A tryptophan sits on a helix of the putative pre-16S rRNA nuclease from Enterobacterales, near strand residues and a loop bearing isoleucine and leucine. This patch is the site for a helical minibinder of 87 residues. All structures and binding outcomes here are computed, not measured.

Target sequence: MMVIAFDFGIKNIGVAVGEKILKKGKALSKLTAYNGHPNWNDIKCLLNIWKPNYIVVGLPLNMDGTRQKITKKAEKFANLLKYKFNTSVQLHDERLSTKEARSLIFNQHGFKALKKDKIHSTAAVVILESWFNQTYCN

Starting binder: SAEEMLQRLYDVMLKVHDVAQQLGALAVKLLERLLEAMEEISRIIEEAEKRGGYTEEDKRKLKKAMKEAEELIAEVERKIEEVEARN

Backbone model:
């Protein structure tokens, strides 16, 4: 079961792909956006290549659970994905990613994951692997 | 093991994606075949886990799917090596 995760941003959207049984993600090249509006053809091409069964969009919240200015735009992005591609889309609370989970991902992916265009998509890997592990840690 | 084969297929898909420009139209065909192989193995694993075990039919289907996946990986890796050798 292939899964794609997005780390939504107003200028950059991080992208990760993974396989649900393996529970491991890989950073892909980021997508550019203008005021939160991506090139939907780029997203269409991405989805045609990987044919994900699920899409995960990070839900950016303050640590106390209150909403940020970008939260509404991330929710709108997730809704547009659902409408445009008829794909299962889930928002994932980015606070569910722990300090330990982030540390493990950096150890697995190393300094190469921190290079240039991969920085934004490393956040998407964190979202994706947090989503893989949320229910099945036991 | 089935999970090891899934990992190999996933890794090969990432390699094909990385050299897709050099492979051209072949990259699309190879990714489709790799994805189909992954989906077949994944479906067998998930159905067996949902039942709580593997039947003899499950084991036979999985053995066949893994053999086909291994042959596909060998074919794809040869194509990647050919492309990389030209550089």
């Amino acid at each position: 079961m292939m899964v794609i995760a997005f780390d939504f941003g107003i200028k950059n959207i991080g992208v990760a792909v993974g396989e649900k049984i393996l529970k491991k993600g890989k950073a892909l090249s980021k997508l550019t956006a203008y005021n939160g509006h991506p090139n939907w053809n780029d997203i269409k091409c991405l989805l045609n290549i990987w044919k994900p069964n699920y899409i995960v969009v990070g839900l950016p919240l303050n640590m106390d659970g209150t909403r940020q200015k970008i939260t509404k735009k991330a929710e709108k992005f997730a809704n547009l994905l659902k409408y445009k591609f008829n794909t299962s889309v889930q928002l994932h609370d980015e606070r569910l990613s722990t300090k330990e989970a982030r540390s493990l991902i950096f150890n697995q992916h190393g300094f190469k994951a921190l290079k240039k265009d991969k920085i934004h998509s490393t956040a998407a890997v964190v979202i994706l692997e947090s989503w893989f592990n949320q229910t099945y840690c036991n | 093991s089935a999970e090891e084969m899934l990992q190999r297929l996933y890794d090969v898909m990432l390699k094909v994606h990385d050299v897709a420009q050099q492979l051209g139209a072949l990259a699309v065909k190879l990714l489709e075949r790799l994805l189909e192989a992954m989906e077949e193995i994944s479906r067998i694993i998930e159905e067996a886990e949902k039942r709580g075990g593997y039947t003899e039919e499950d084991k036979r289907k999985l053995k066949k799917a893994m053999k086909e996946a291994e042959e596909l990986i060998a074919e794809v890796e040869r194509k990647i090596e050919e492309v990389e050798a030209r550089n």

Each trial makes one change to the template, meaning the best binder so far.

## Trial 1: Ser42

Q: Ser42, on the binder's second helix, hydrogen-bonds to the backbone of the target's Met1. Is methionine in place of Ser42 a neutral change?

A: No, it is predicted to be very detrimental, and the variant finds no reliable binding position. Methionine cannot donate that hydrogen bond and may be too bulky here.

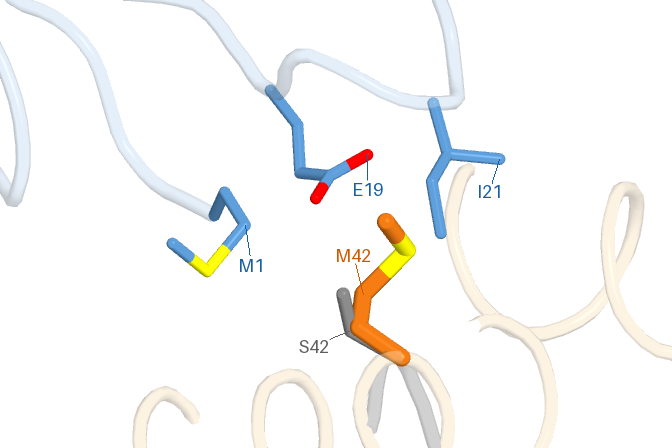
Methionine (orange) in place of Ser42 (gray), overlaid on the template's pose, with target Met1, Glu19 and Ile21 (blue). In every panel, a dashed line is a polar contact in that particular model; the discussion ignores those that don't recur across predictions.

## Trial 2: Leu6

Q: Leu6, on the first helix, rests against the target's Ile21 and Leu22. If built, would a binder with valine in place of Leu6 beat the template?

A: Probably not; it is predicted to fall short. Its placement is uncertain, but valine may be too short to reach this hydrophobic loop.

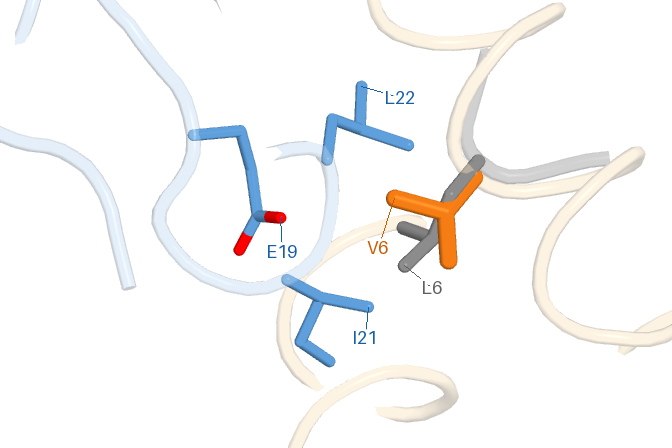
Valine in place of Leu6, with target Glu19, Ile21 and Leu22.

## Trial 3: Leu34

Q: Leu34, on the second helix, has no lasting contact with the target. Does isoleucine in place of Leu34 leave affinity unchanged?

A: No, predicted affinity increases, and this becomes the template. Isoleucine also stays off the target. Elsewhere, binder Leu6 gains target Glu19, binder Met13 replaces Met38 against target Met2, and binder Tyr10 loses a hydrogen bond to the backbone of target Lys26. The benefit may come indirectly, through helix packing.

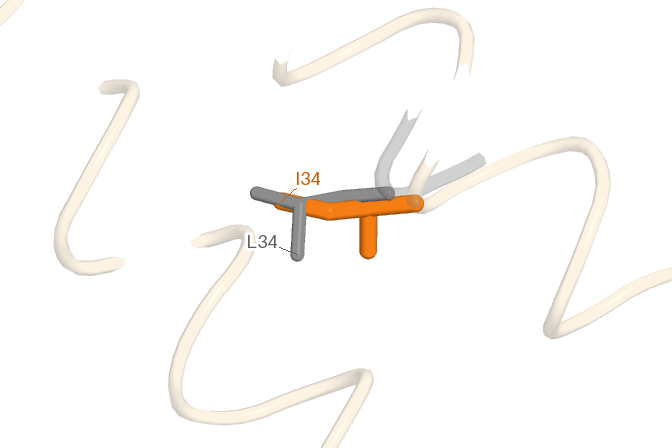
Isoleucine in place of Leu34, with no target residue close enough to draw.

## Trial 4: Leu6

Q: Leu6 now touches the target's Glu19, Ile21 and Leu22. With lysine in place of Leu6, does the variant bind less well than the template?

A: Yes, far less well by prediction, with no dependable pose. Despite the nearby glutamate, burying a charge against the loop is probably costly.

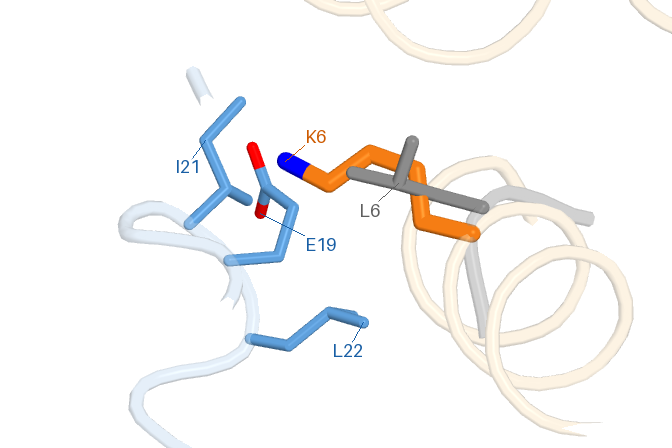
Lysine in place of Leu6, overlaid on the template's pose, with target Glu19, Ile21 and Leu22.

## Trial 5: Glu3

Q: Glu3, early in the first helix, leans on the target's Ile21. Should aspartate in place of Glu3 be avoided?

A: Yes, predicted binding drops sharply, and no clear arrangement emerges. Aspartate keeps the charge but is a carbon shorter, suggesting that reach matters.

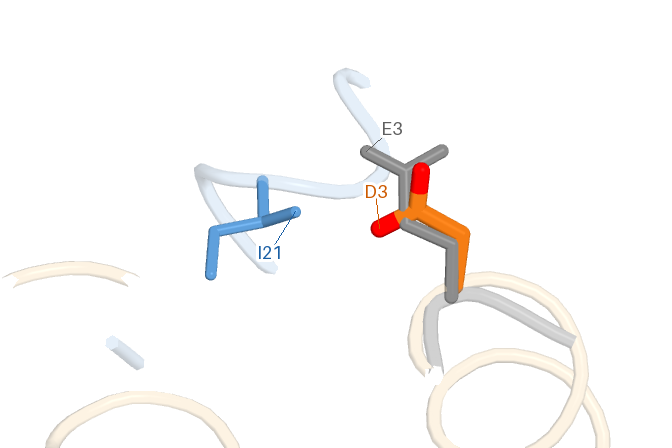
Aspartate in place of Glu3, overlaid on the template's pose, with target Ile21.

## Trial 6: Glu32

Q: Glu32, on the second helix, only grazes the target's Lys51. What does leucine in place of Glu32 do to the strength of the complex?

A: It greatly weakens the modelled complex and leaves its geometry uncertain. Lost charge attraction may contribute, though so faint a contact hardly explains the drop.

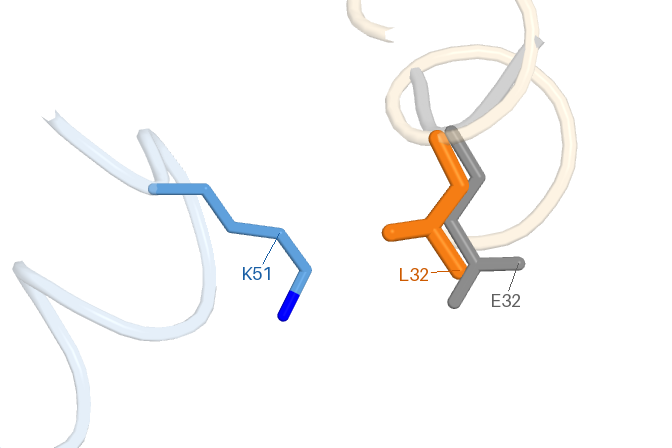
Leucine in place of Glu32, with target Lys51.

## Trial 7: Tyr10

Q: Tyr10, on the first helix, hydrogen-bonds to the backbone of the target's Val17 and touches its Gly18, Glu19 and Leu22. Is phenylalanine in place of Tyr10 neutral for binding?

A: No, it is predicted to be beneficial, and it joins the template. The ring meets target Met2, Val17, Gly18 and Leu22, while binder Met13 leaves Met2. In this largely nonpolar spot, burying the hydroxyl may cost more than its hydrogen bond repays.

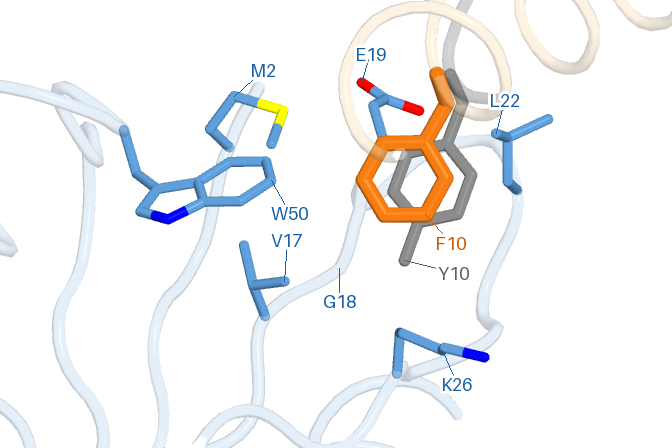
Phenylalanine in place of Tyr10, with target Met2, Val17, Gly18, Glu19 and Leu22.

## Trial 8: Phe10

Q: Phe10 nestles among the target's Met2, Val17, Gly18 and Leu22. Would a binder built with isoleucine in place of Phe10 outdo the template?

A: Probably not; it is expected to fall far short. Isoleucine touches only target Glu19 and Leu22, and new contacts from the second helix do not compensate. A branched chain apparently cannot cover the strands as a flat ring does.

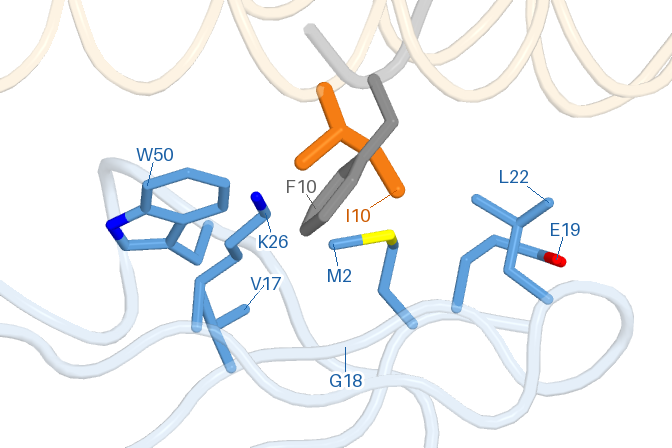
Isoleucine in place of Phe10, with target Met2, Val17, Gly18, Glu19 and Leu22.

## Trial 9: His17

Q: His17, on the first helix, lies against the target's Trp50. Does glycine in place of His17 leave affinity intact?

A: No, computed affinity drops steeply. Glycine loses the tryptophan contact, and its flexibility may also loosen the helix.

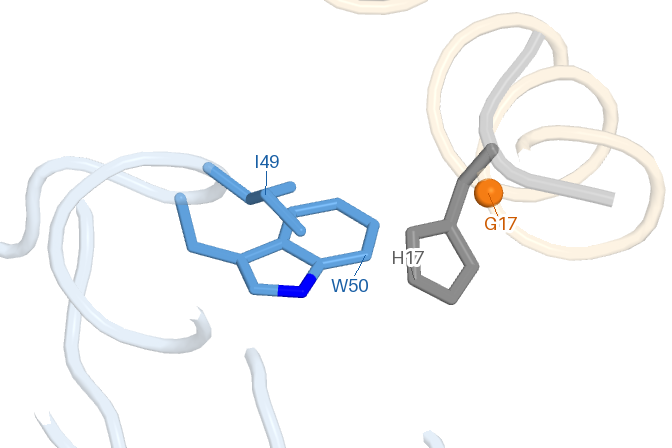
Glycine in place of His17, with target Ile49 and Trp50.

## Trial 10: Leu6

Q: Leu6 still meets the target's Glu19, Ile21 and Leu22. Does arginine in place of Leu6 make the design bind less well?

A: Yes, predicted binding is much poorer, with no settled pose. Like lysine, arginine brings a charge where the loop seems to prefer hydrocarbon.

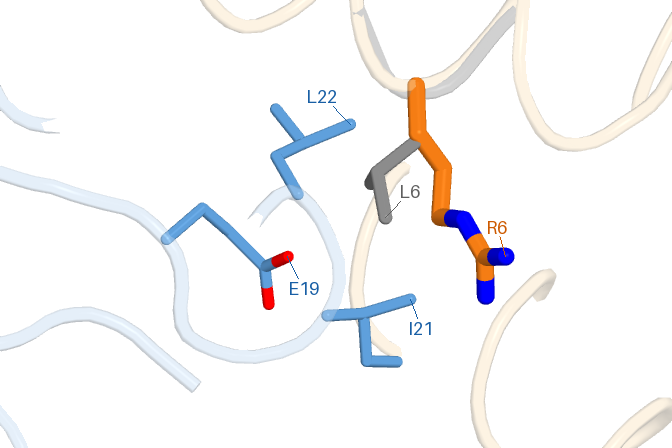
Arginine in place of Leu6, with target Glu19, Ile21 and Leu22.

## Trial 11: Glu46

Q: Glu46, on the second helix, flanks the target's Ile21. Should phenylalanine in place of Glu46 be avoided?

A: Yes, modelled binding falls a long way. The ring makes no consistent target contact, perhaps because it cannot bend alongside Ile21 as a flexible chain can.

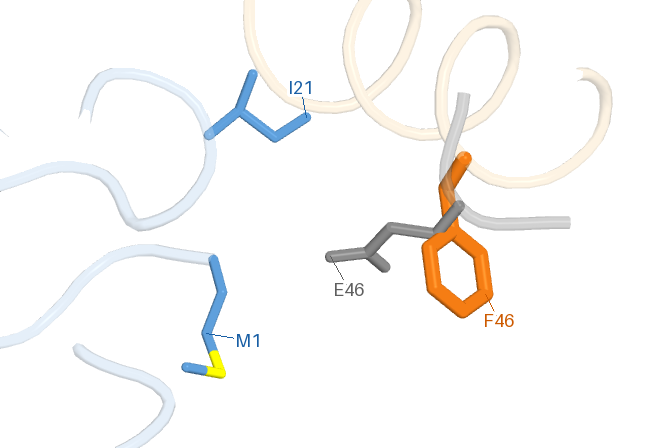
Phenylalanine in place of Glu46, with target Met1 and Ile21.

## Trial 12: Ile45

Q: Next door, Ile45 also touches the target's Ile21. How does valine in place of Ile45 affect the strength of the complex?

A: It is predicted to weaken it. Valine still reaches Ile21, but binder Glu3 loses that residue and binder Leu6 loses target Glu19. The smaller side chain may support the loop less snugly.

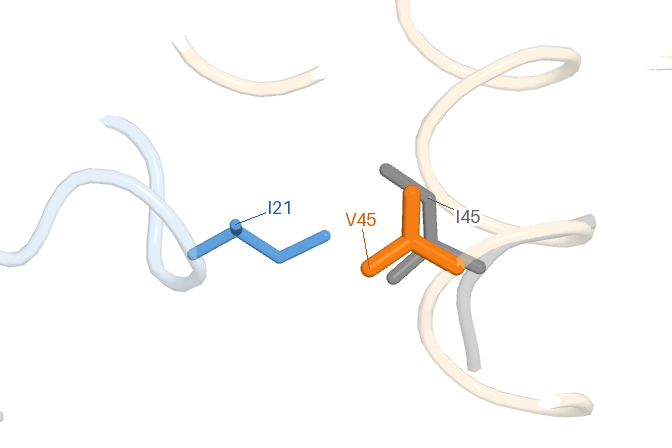
Valine in place of Ile45, with target Ile21.

## Trial 13: His17

Q: His17 sets its ring against the target's Trp50. Is leucine in place of His17 a neutral change?

A: No, it is computed to be detrimental. Leucine keeps the contact, but among other shifts, binder Leu14 loses Trp50 and binder Phe10 loses target Val17. A flat, polar ring may fit better here.

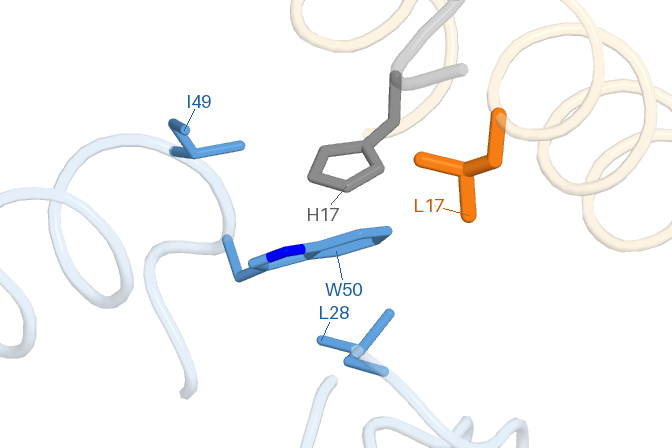
Leucine in place of His17, with target Leu28, Ile49 and Trp50.

## Trial 14: Leu31

Q: Leu31, on the second helix, just brushes the target's Ile49. If made, would a variant with alanine in place of Leu31 beat the template?

A: Most likely, yes, by a wide predicted margin, and it becomes the template. Alanine settles against Ile49, while binder Phe10, Met13 and His17 gain target Trp50, Ile49 and Leu28, respectively. Removing bulk probably lets both helices sit closer to the target.

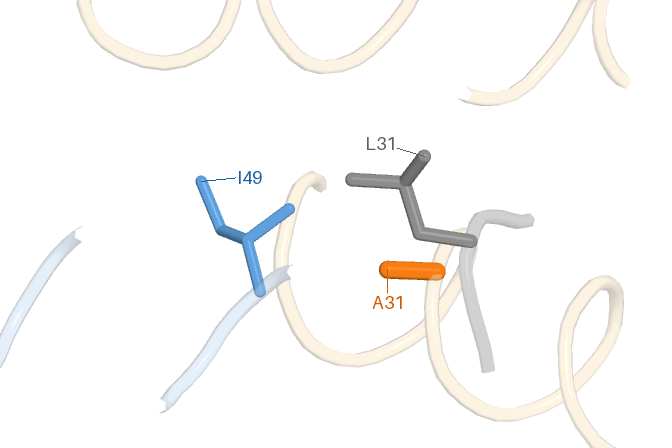
Alanine in place of Leu31, with target Ile49.

## Trial 15: His17

Q: His17 now touches the target's Leu28 and Trp50, hydrogen-bonding to the latter. Does isoleucine in place of His17 preserve affinity?

A: No, expected affinity drops. Isoleucine contacts target Ile49 and Trp50, while binder Ala31 loses Ile49 and binder Phe10 loses target Gly18. Hydrophobic bulk seems only a partial substitute for histidine's ring and hydrogen bond.

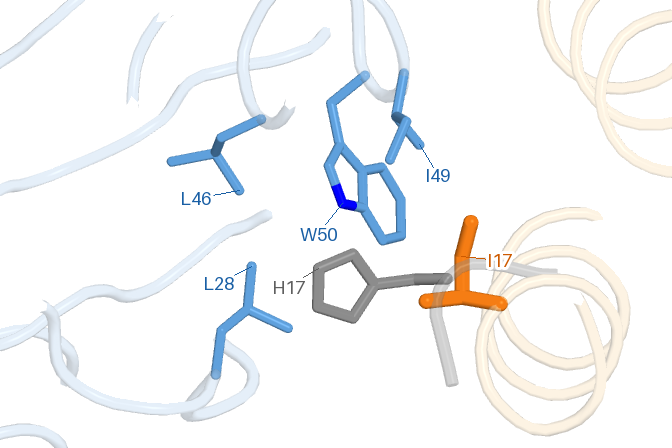
Isoleucine in place of His17, with target Leu28, Leu46, Ile49 and Trp50.

## Trial 16: Glu46

Q: Glu46 still lies along the target's Ile21. With lysine in place of Glu46, does the variant bind less well?

A: No, it is predicted to bind about as well, and the template stays. Lysine keeps the contact, so a long, flexible chain seems to matter more than the sign of its charge.

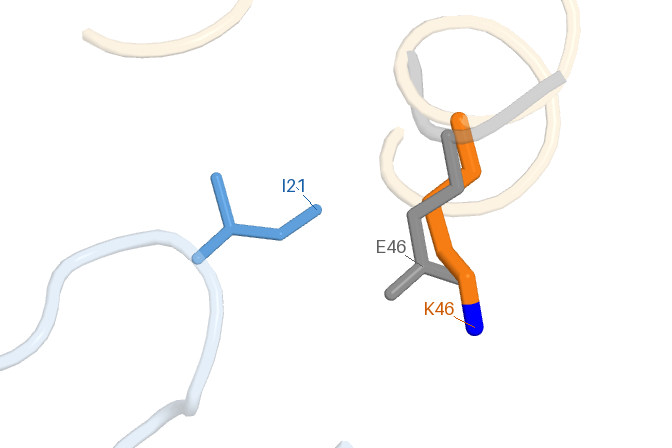
Lysine in place of Glu46, with target Ile21.

## Trial 17: Ile45

Q: Ile45 presses on the target's Ile21. Should tyrosine in place of Ile45 be avoided?

A: Not necessarily; it is neutral by prediction, though not carried forward. Tyrosine holds Ile21 while binder Glu3 loses it, suggesting that this position tolerates extra size better than trimming.

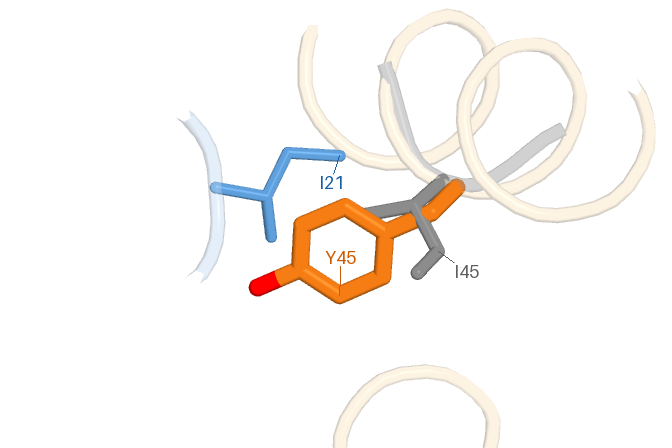
Tyrosine in place of Ile45, with target Ile21.

## Trial 18: Leu35

Q: Leu35, on the second helix, contacts the target's Met2, Trp50 and Lys51. What does lysine in place of Leu35 do to the strength of the complex?

A: Nothing notable is predicted, so leucine stays. Lysine touches target Lys51 and hydrogen-bonds to its backbone, which may offset the lost hydrophobic packing.

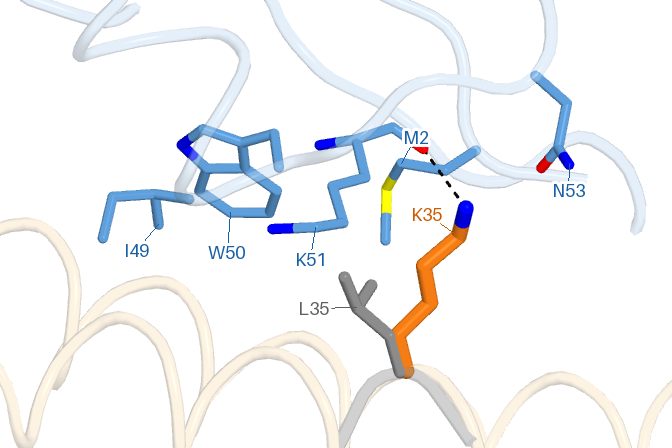
Lysine in place of Leu35, with target Met2, Ile49, Trp50, Lys51 and Asn53.

## What this target wants

The best design comes from trial 14 and combines isoleucine in place of Leu34, phenylalanine in place of Tyr10 and alanine in place of Leu31. It is predicted to bind far better than the starting binder.

Final binder: SAEEMLQRLFDVMLKVHDVAQQLGALAVKLAERILEAMEEISRIIEEAEKRGGYTEEDKRKLKKAMKEAEELIAEVERKIEEVEARN

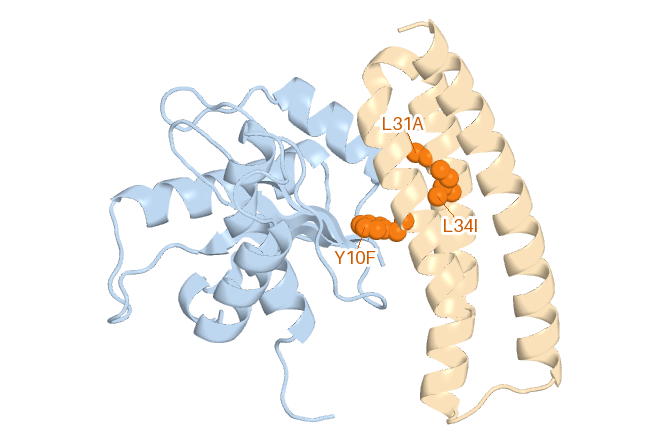
The final complex, with the target pale blue, the binder pale orange and side chains that differ from the start as orange spheres.

On the binder's first helix, the predictions favor leucine at position 6 against the target's Ile21 and Leu22, phenylalanine at 10 across its strands, and histidine at 17 beside its Trp50. Binder Met13 and Leu14 also touch that tryptophan, and binder Asp18 forms a salt bridge with target Lys118, though no trial tests these three.

On the second helix, they favor a small alanine at 31, facing target Ile49, and isoleucine at 34, off the interface. Position 35 accepts leucine or lysine. Around target Ile21, they favor glutamate at binder position 3, isoleucine or tyrosine at 45, and a flexible glutamate or lysine at 46.

The predictions argue against positive charge at 6, shorter side chains at 3, 6 or 45, losing the rings at 10 or 17, and bulky hydrophobic replacements at 32, 42 or 46.